Designing a nanobody against a bacterial putative pre-16S rRNA nuclease

A methionine flanked by two prolines lay in the middle of the site on this target, a putative pre-16S rRNA nuclease from bacteria. It belonged to a greasy stretch of strand, bordered by helices bearing both hydrophobic and charged side chains.

Target sequence: MGRILGIDYGEKRVGIAITNPLNIPMPLETVSSDRIMHRIEELLNEYEIDLIVVGNPMEGKRREMVERFIEKLKSNVKVKVVEWDESFTSRRAEEVMRKMKKKPSKDRGAVDRIAASIILEEYLSSN

Starting nanobody: QVQLVESGGGSVQAGGSLRLSCAASGVDSIVYVDGWFRQAPGKQREFVAAIFIIFIARYYADSVKGRFTITRDNAKNTMYLQMDSLKPEDTAVYYCNALGEGPPGKFKDYWGQGTQVTVSS

Here is the predicted structure of the unmutated complex.
């Protein structure tokens, strides 16, 4: 079975998650937004990826930015790209970090990649 | 560096119970999965149980399902394996494992030194 990528796209940083062989989302890494297209190509060469799930905020200017990213991604990769309407994923990611005794304010990158794993979990739970 | 130390091993008669502990120290990076593996003499190391921390999902090998329970105490950075209804086939060295952040795009495993469990007839 191929892997699934989860993406939490932001203006400056992008959180990336990947499913493990048990189809469970794992936070993978956080990259700068200007590196994301290249990084996705590297990941597609490194892993057998069947699907990319991109979290899409419900409203605001960030939604427009994410939709432009999704269009660019669909134009540049051969794997299926879907979007998932996210709610409260950053809040959930911060709660997870606190349970791990890590402070969200001290590692914003971790918040991003954990949020990406939550996006994947929500997608997989509903599909 | 993360260090994992197992305790709670020992000898017990078949049908008995043991509780293994795995204490983690030196935790500077984020750990996503805690697990237990075991190795009997002359056999390869095999999976026993895992707990995925973000989603609190637990997984067990078929041979131990219903008899073993994995739990985690986040405040103590410690996980446990409650082993009930033990059989001679459960005799092995038990290793705790943690899977966490590694280099960009990768994960890193950490392993304990192991604790002996012996189940006699």
């Amino acid at each position: 079975m191929g892997r699934i990528l989860g993406i939490d796209y932001g203006e400056k940083r992008v959180g990336i998650a990947i499913t493990n062989p048990l189809n469970i989302p794992m936070p993978l890494e956080t990259v700068s937004s200007d590196r994301i297209m290249h990084r996705i190509e590297e990941l597609l060469n490194e892993y057998e990826i069947d699907l990319i799930v991109v979290g899409n905020p419900m409203e605001g200017k960030r939604r427009e930015m994410v939709e432009r990213f999704i269009e660019k991604l669909k134009s540049n990769v051969k794997v299926k790209v879907v979007e998932w309407d996210e709610s409260f994923t950053s809040r959930r990611a911060e709660e997870v970090m606190r349970k791990m005794k890590k402070k969200p304010s001290k590692d914003r990158g971790a918040v991003d990649r954990i949020a990406a794993s939550i996006i994947l979990e929500e997608y997989l739970s509903s599909n | 560096q993360v260090q994992l130390v197992e305790s709670g091993g020992g000898s017990v008669q078949a049908g008995g119970s043991l509780r293994l502990s795995c204490a983690a120290s030196g935790v500077d990076s984020i750990v996503y999965v805690d697990g237990w593996f075991r190795q009997a003499p002359g056999k390869q190391r095999e999976f026993v149980a895992a707990i995925f921390i973000i989603f609190i999902a637990r997984y067990y090998a078929d041979s131990v399902k219903g008899r073993f329970t994995i739990t985690r105490d986040n405040a103590k950075n410690t996980m446990y394996l409650q082993m009930d209804s033990l059989k001679p086939e459960d005799t092995a060295v038990y290793y705790c494992n943690a899977l966490g952040e590694g280099p960009p795009g990768k994960f890193k495993d950490y392993w304990g030194q192991g604790t002996q469990v012996t189940v006699s007839s």

Residues are numbered sequentially along each chain, without an antibody numbering scheme. The methionine was the target's M26, and all three of the nanobody's binding loops, CDR1 to CDR3, reached it. Every structure and effect described here was predicted by a model, and none was checked in the lab. Each mutant was built from and compared with the reference, the best design up to that point.

1. The first mutant combined I30V in CDR1 with G105E in CDR3, and predicted affinity decreased sharply. The binder's I30 had rested against the target's M100 and K102, while the backbone of G105 had hydrogen-bonded to the target's E29. The mutant could not be placed reliably on the target. A glutamate near E29 might have been repelled, but the two mutations could not be judged separately.

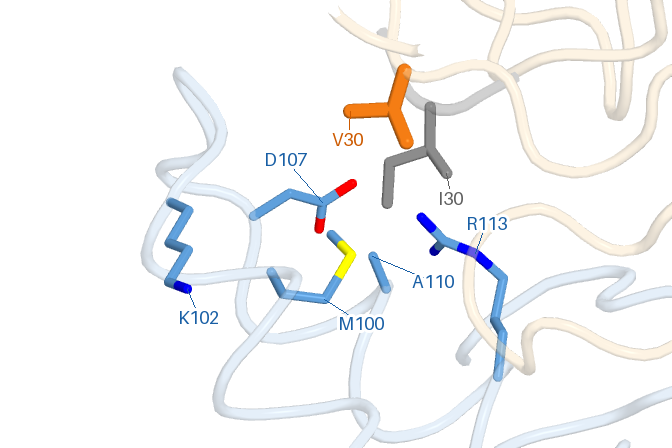
The I30V mutation near the target's M100 and K102, with the old side chain in gray, the new one in orange and target residues in blue. Throughout, dashed lines are the polar contacts of just the one model drawn; the text goes by what most predictions agree on, which may be fewer bonds.

2. With A57K in CDR2, the modelled interaction got stronger. The alanine had made no lasting contact, whereas the lysine reached a target helix and formed a salt bridge with E121. The longer side chain apparently put an idle position to use. This mutant became the reference.

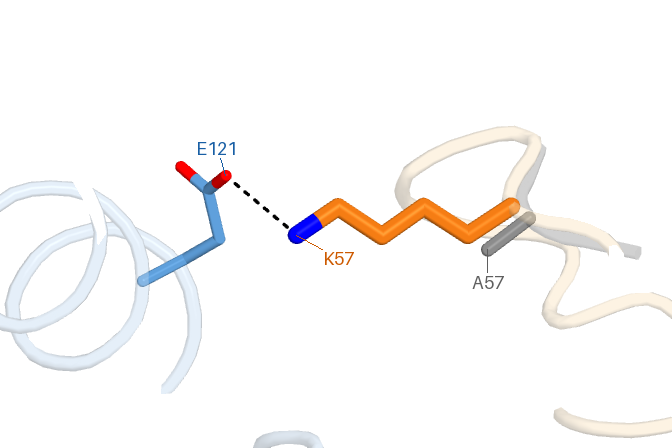
A57K and the target's E121.

3. Y32L in CDR1 and F55L in CDR2 were together expected to hurt a great deal. L32 still met the target's M26 and P27, as the tyrosine had. F55, however, had spanned the target's P25, S117, I118 and E121, and leucine kept only E121. Neighbouring binder residues also traded contacts, with I53 leaving the target's M100. The lost coverage at position 55 was a plausible cause, though either mutation could have contributed.

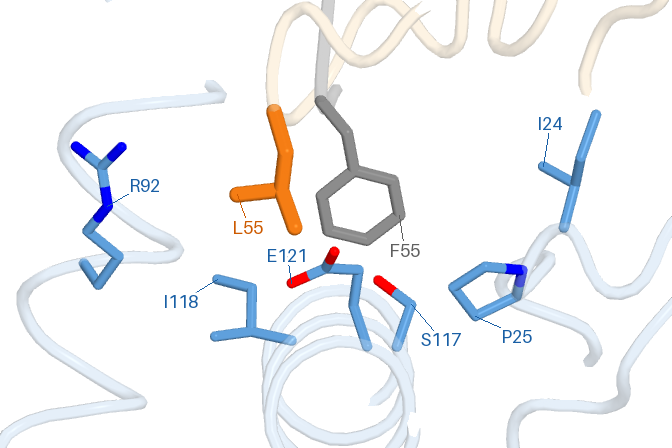
F55L among the target's P25, S117, I118 and E121.

4. Y32T on its own left the binder much less likely to bind, by the model. Threonine held on to the target's P27 but lost M26, and an added contact between the binder's E101 and the target's R113 did not compensate. A small polar side chain probably could not cover this nonpolar surface as the tyrosine ring had.

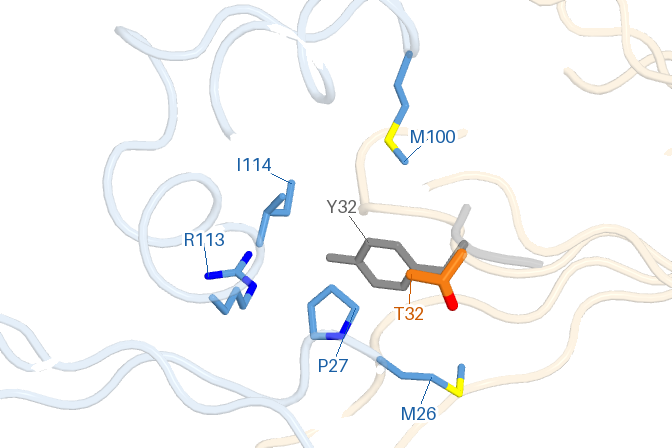
Y32T beside the target's M26 and P27.

5. F107I in CDR3 was predicted to be very harmful. The phenylalanine had lain across the target's I18, M26, P27 and L28, of which isoleucine reached only M26 and L28. Farther away, the binder's D28 and I30 both lost the target's K102. Isoleucine is just as greasy, so the patch seemed to need the reach and flat shape of a ring.

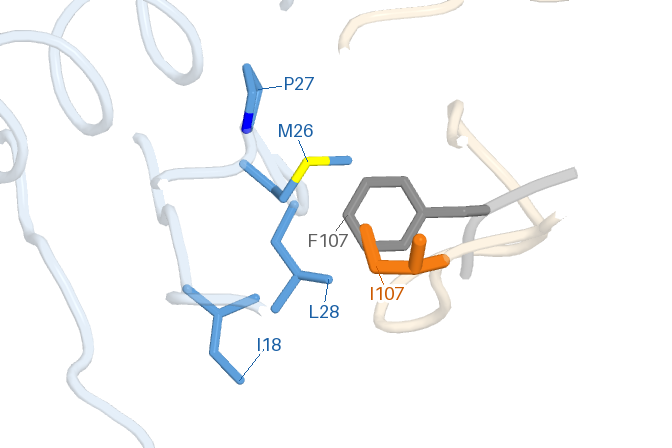
F107I with the target's I18, M26, P27 and L28.

6. Y59S in CDR2 was predicted to be harmless, with no clear gain either. The tyrosine had leaned on the target's L22 and I24, while serine only grazed L22. Losing a whole ring at so little cost suggested that these contacts were dispensable. The reference kept its tyrosine.

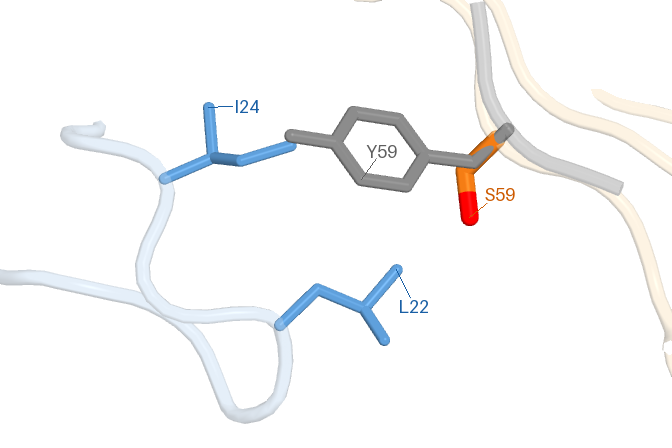
Y59S near the target's L22 and I24.

7. Predicted affinity increased with K57I. The salt bridge to the target's E121 gave way to a hydrophobic contact with its I24, and the binder's framework residue N74 picked up the target's K99. Both lysine and isoleucine had reached the target where alanine had not, but covering a nonpolar side chain may have been worth more than an ion pair competing with water. I57 was carried forward in the new reference.

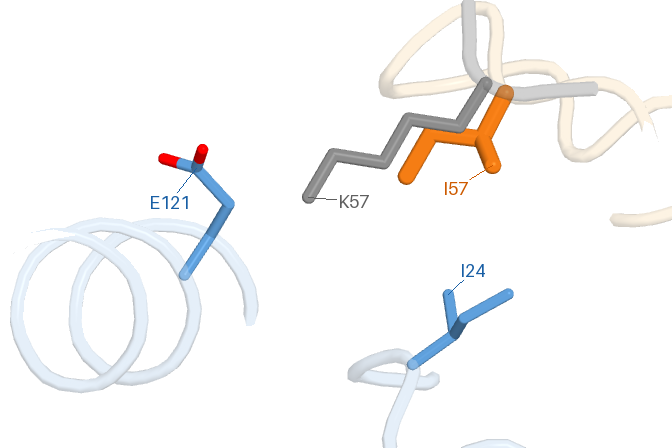
K57I with the target's I24 and E121.

8. Pairing V31M in CDR1 with F107M in CDR3 weakened the modelled interaction. Position 31 only skimmed the target's M100, before and after. In this reference F107 had sat against the target's M26, P27 and L28, whereas methionine merely brushed P27, L28 and R113. The binder's G105 also lost its backbone hydrogen bonds to the target's E29 and Y47. The result fitted a need for a ring at position 107, although V31M could not be cleared of blame.

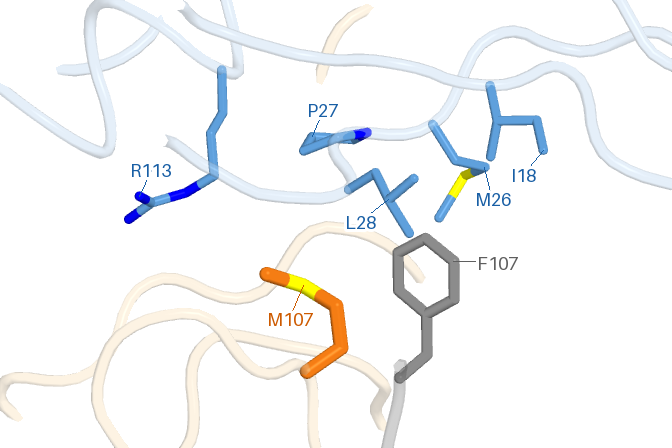
F107M with the target's M26, P27, L28 and R113.

9. S29T in CDR1 and F107W in CDR3 were jointly expected to help. Threonine, like serine, made only glancing contact with the target's K102. Tryptophan kept the target's M26, P27 and L28, extended to I18 and hydrogen-bonded to the backbone of P27, which a phenylalanine ring cannot do. Elsewhere, the binder's V27 gained a backbone hydrogen bond to the target's K102, and Y32 reached the target's I114. The contacts pointed to tryptophan as the likelier source of the gain, but it was never tried alone. Both mutations entered the reference.

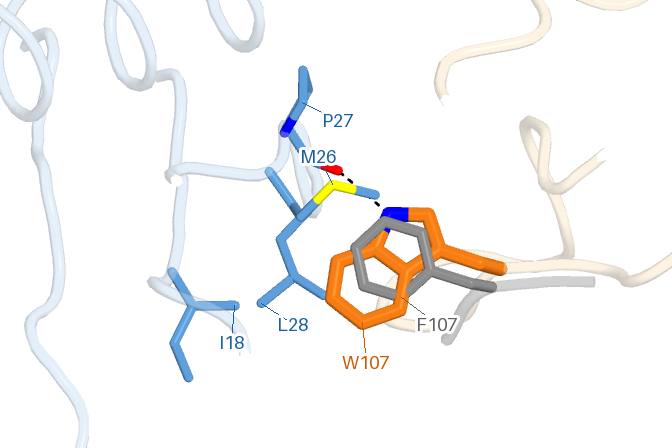
F107W with the target's I18, M26, P27 and L28.

10. Two CDR2 mutations, F52L and Y59F, brought a large decrease in predicted affinity. F52 had bridged the target's L22, I24 and M26, and leucine retained only I24. Position 59 switched from the target's L22 to I24, a residue with which the binder's I57 lost contact. Since position 59 had earlier tolerated serine, F52L was the stronger suspect, though the pair left this unproven.

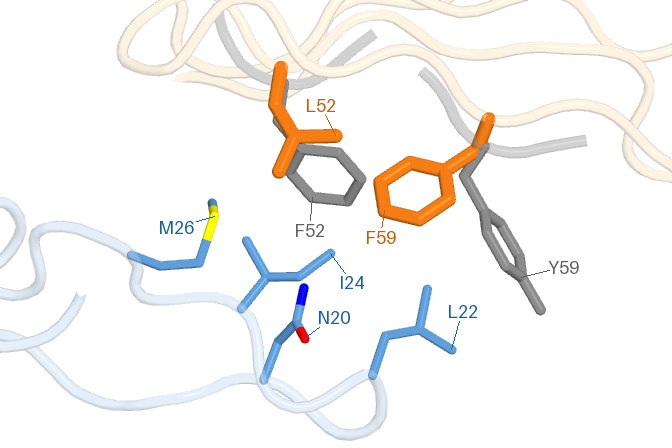
F52L and Y59F with the target's L22, I24 and M26.

11. The mutant carrying Y32K in CDR1 and P104L in CDR3 was far less likely to bind, according to the model. Y32 had nestled against the target's P27 and I114, while P104 had lightly touched its E29. No dependable arrangement of the complex emerged, so there were no new contacts to read. A charge on that greasy patch could have been costly, as could freeing the loop from its proline.

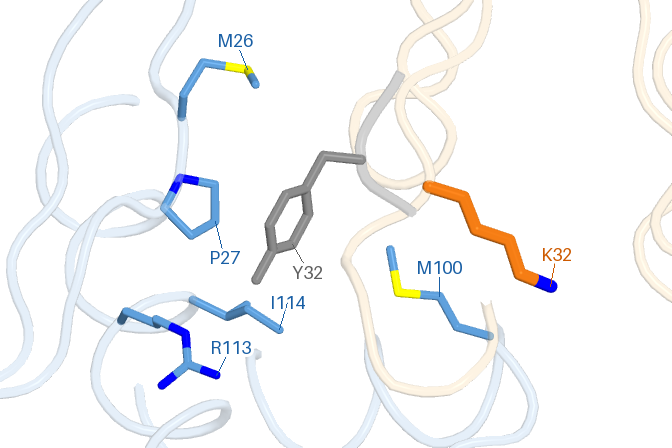
Y32K near the target's M26, P27 and I114, with the mutant laid onto the earlier design's pose.

12. The modelled interaction got much weaker with F52W. Instead of covering the target's L22, I24 and M26, the larger ring lay against its P25, S117 and E121. That was the territory of the binder's F55, which lost P25 and S117. Tryptophan appeared to crowd out a neighbour, and together with the leucine mutant this suggested that position 52 favored a side chain of about phenylalanine's size and shape.

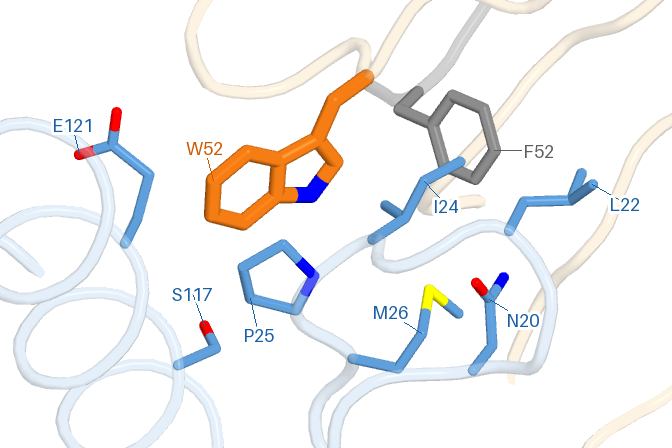
F52W with the target's L22, I24, P25, M26, S117 and E121.

13. I53F in CDR2 was expected to hurt. Both side chains contacted the target's M100, so the ring found no new partner, and the binder's adjacent F52 lost the target's L22. The extra bulk may have nudged the loop, but the contacts offered little firm explanation.

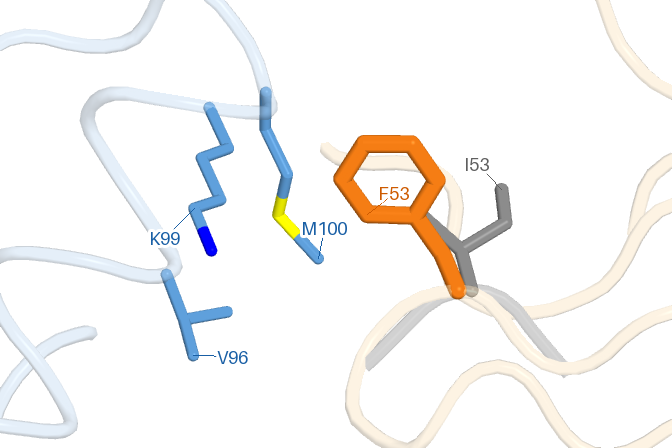
I53F near the target's V96, K99 and M100.

14. Predicted affinity fell steeply with I54D in CDR2. The isoleucine had been tucked among the target's P27, V96 and I114, whereas aspartate kept just a faint contact with V96. The whole binder shifted, and its V27, D28 and I30 all let go of the target's K102. A carboxylate is costly to strip of water, and these nonpolar residues presumably offered nothing in return.

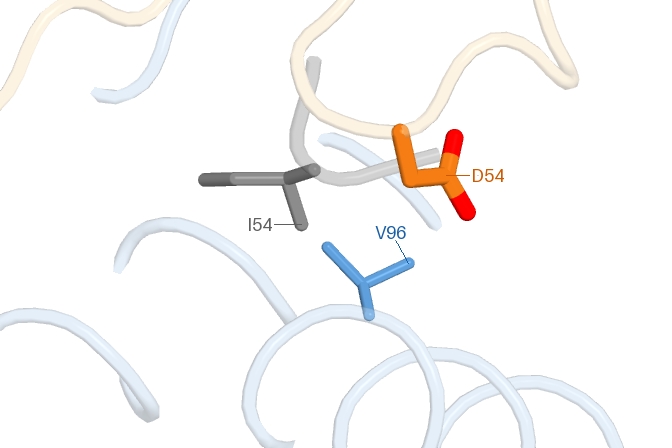
I54D and the target's V96, with the old binder laid onto the new pose.

15. E101G in CDR3 was predicted to be harmful. The glutamate had formed a salt bridge with the target's R113, and glycine made no stable contact at all. The binder's D28 also lost its backbone hydrogen bond to the target's K102, while I30 gained the target's M97. The missing charge pair was the simplest explanation, though glycine may also have loosened the loop.

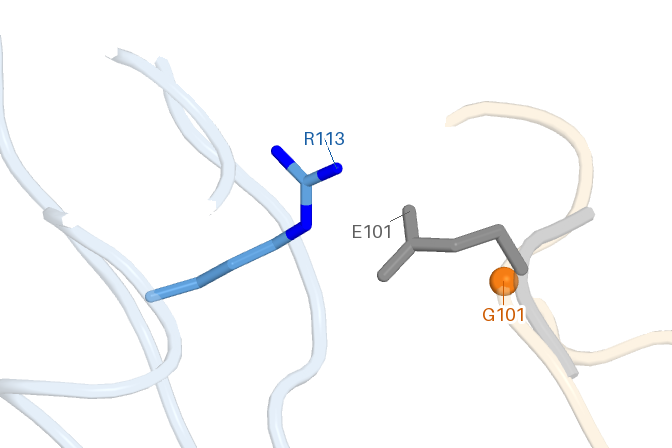
E101G and the target's R113.

16. F55Y in CDR2 decreased predicted affinity. The added hydroxyl brought hydrogen bonds to the target's P25 backbone and to both the backbone and side chain of S117. However, the ring exchanged the target's I118 for I24, and although the binder's I54 took up I118, F52 lost the target's L22 and I57 lost I24. The new hydrogen bonds apparently did not repay the disturbance to the surrounding hydrophobic contacts.

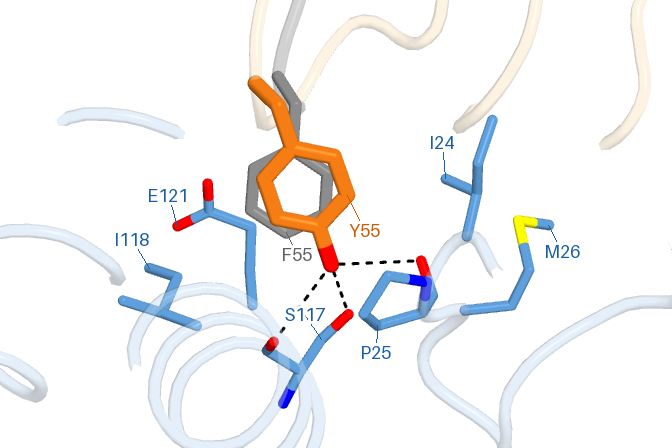
F55Y with the target's I24, P25, S117, I118 and E121.

The best design overall was mutant 9, which differed from the start by S29T, A57I and F107W. Its interface was modelled with confidence, and it was predicted to bind far better than the starting nanobody.

Final nanobody: QVQLVESGGGSVQAGGSLRLSCAASGVDTIVYVDGWFRQAPGKQREFVAAIFIIFIIRYYADSVKGRFTITRDNAKNTMYLQMDSLKPEDTAVYYCNALGEGPPGKWKDYWGQGTQVTVSS

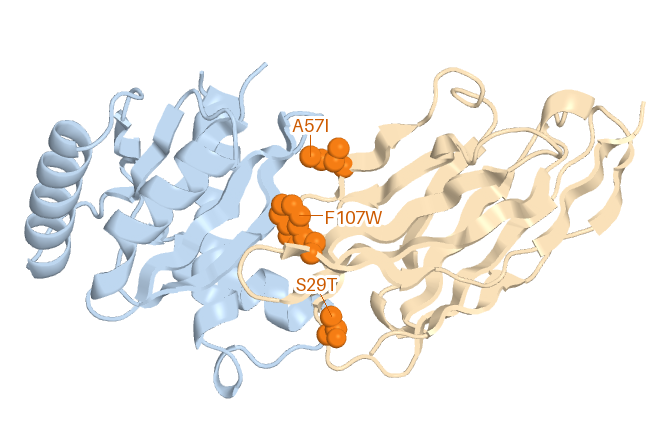
The final complex, with the target in pale blue, the binder in pale orange and the side chains that differ from the start as orange spheres.

The predictions favored a binder that covered the target's greasy strand around M26 with well-fitted aromatic rings. That meant tyrosine at binder position 32, over the target's P27 and I114, and phenylalanine at 52, across L22, I24 and M26. It also meant phenylalanine at 55, between the target's P25 and the helix carrying S117 and I118. Position 107 called for a large ring over the target's I18, M26, P27 and L28, with tryptophan, accompanied by S29T, faring best.

Around those rings, the model preferred isoleucine at binder positions 53, 54 and 57, facing the target's M100, its P27, V96 and I114 cluster, and its I24, respectively. It also favored glutamate at 101, opposite the target's R113. Position 59 could give up its ring at little predicted cost.

The predictions argued against replacing the rings at binder positions 32, 52, 55 and 107 with non-aromatic side chains, enlarging 52 or 53, putting an acid at 54, or adding a hydroxyl at 55. On this target, extra bulk or hydrogen bonds were not expected to help when they pushed neighbouring residues off the hydrophobic surface.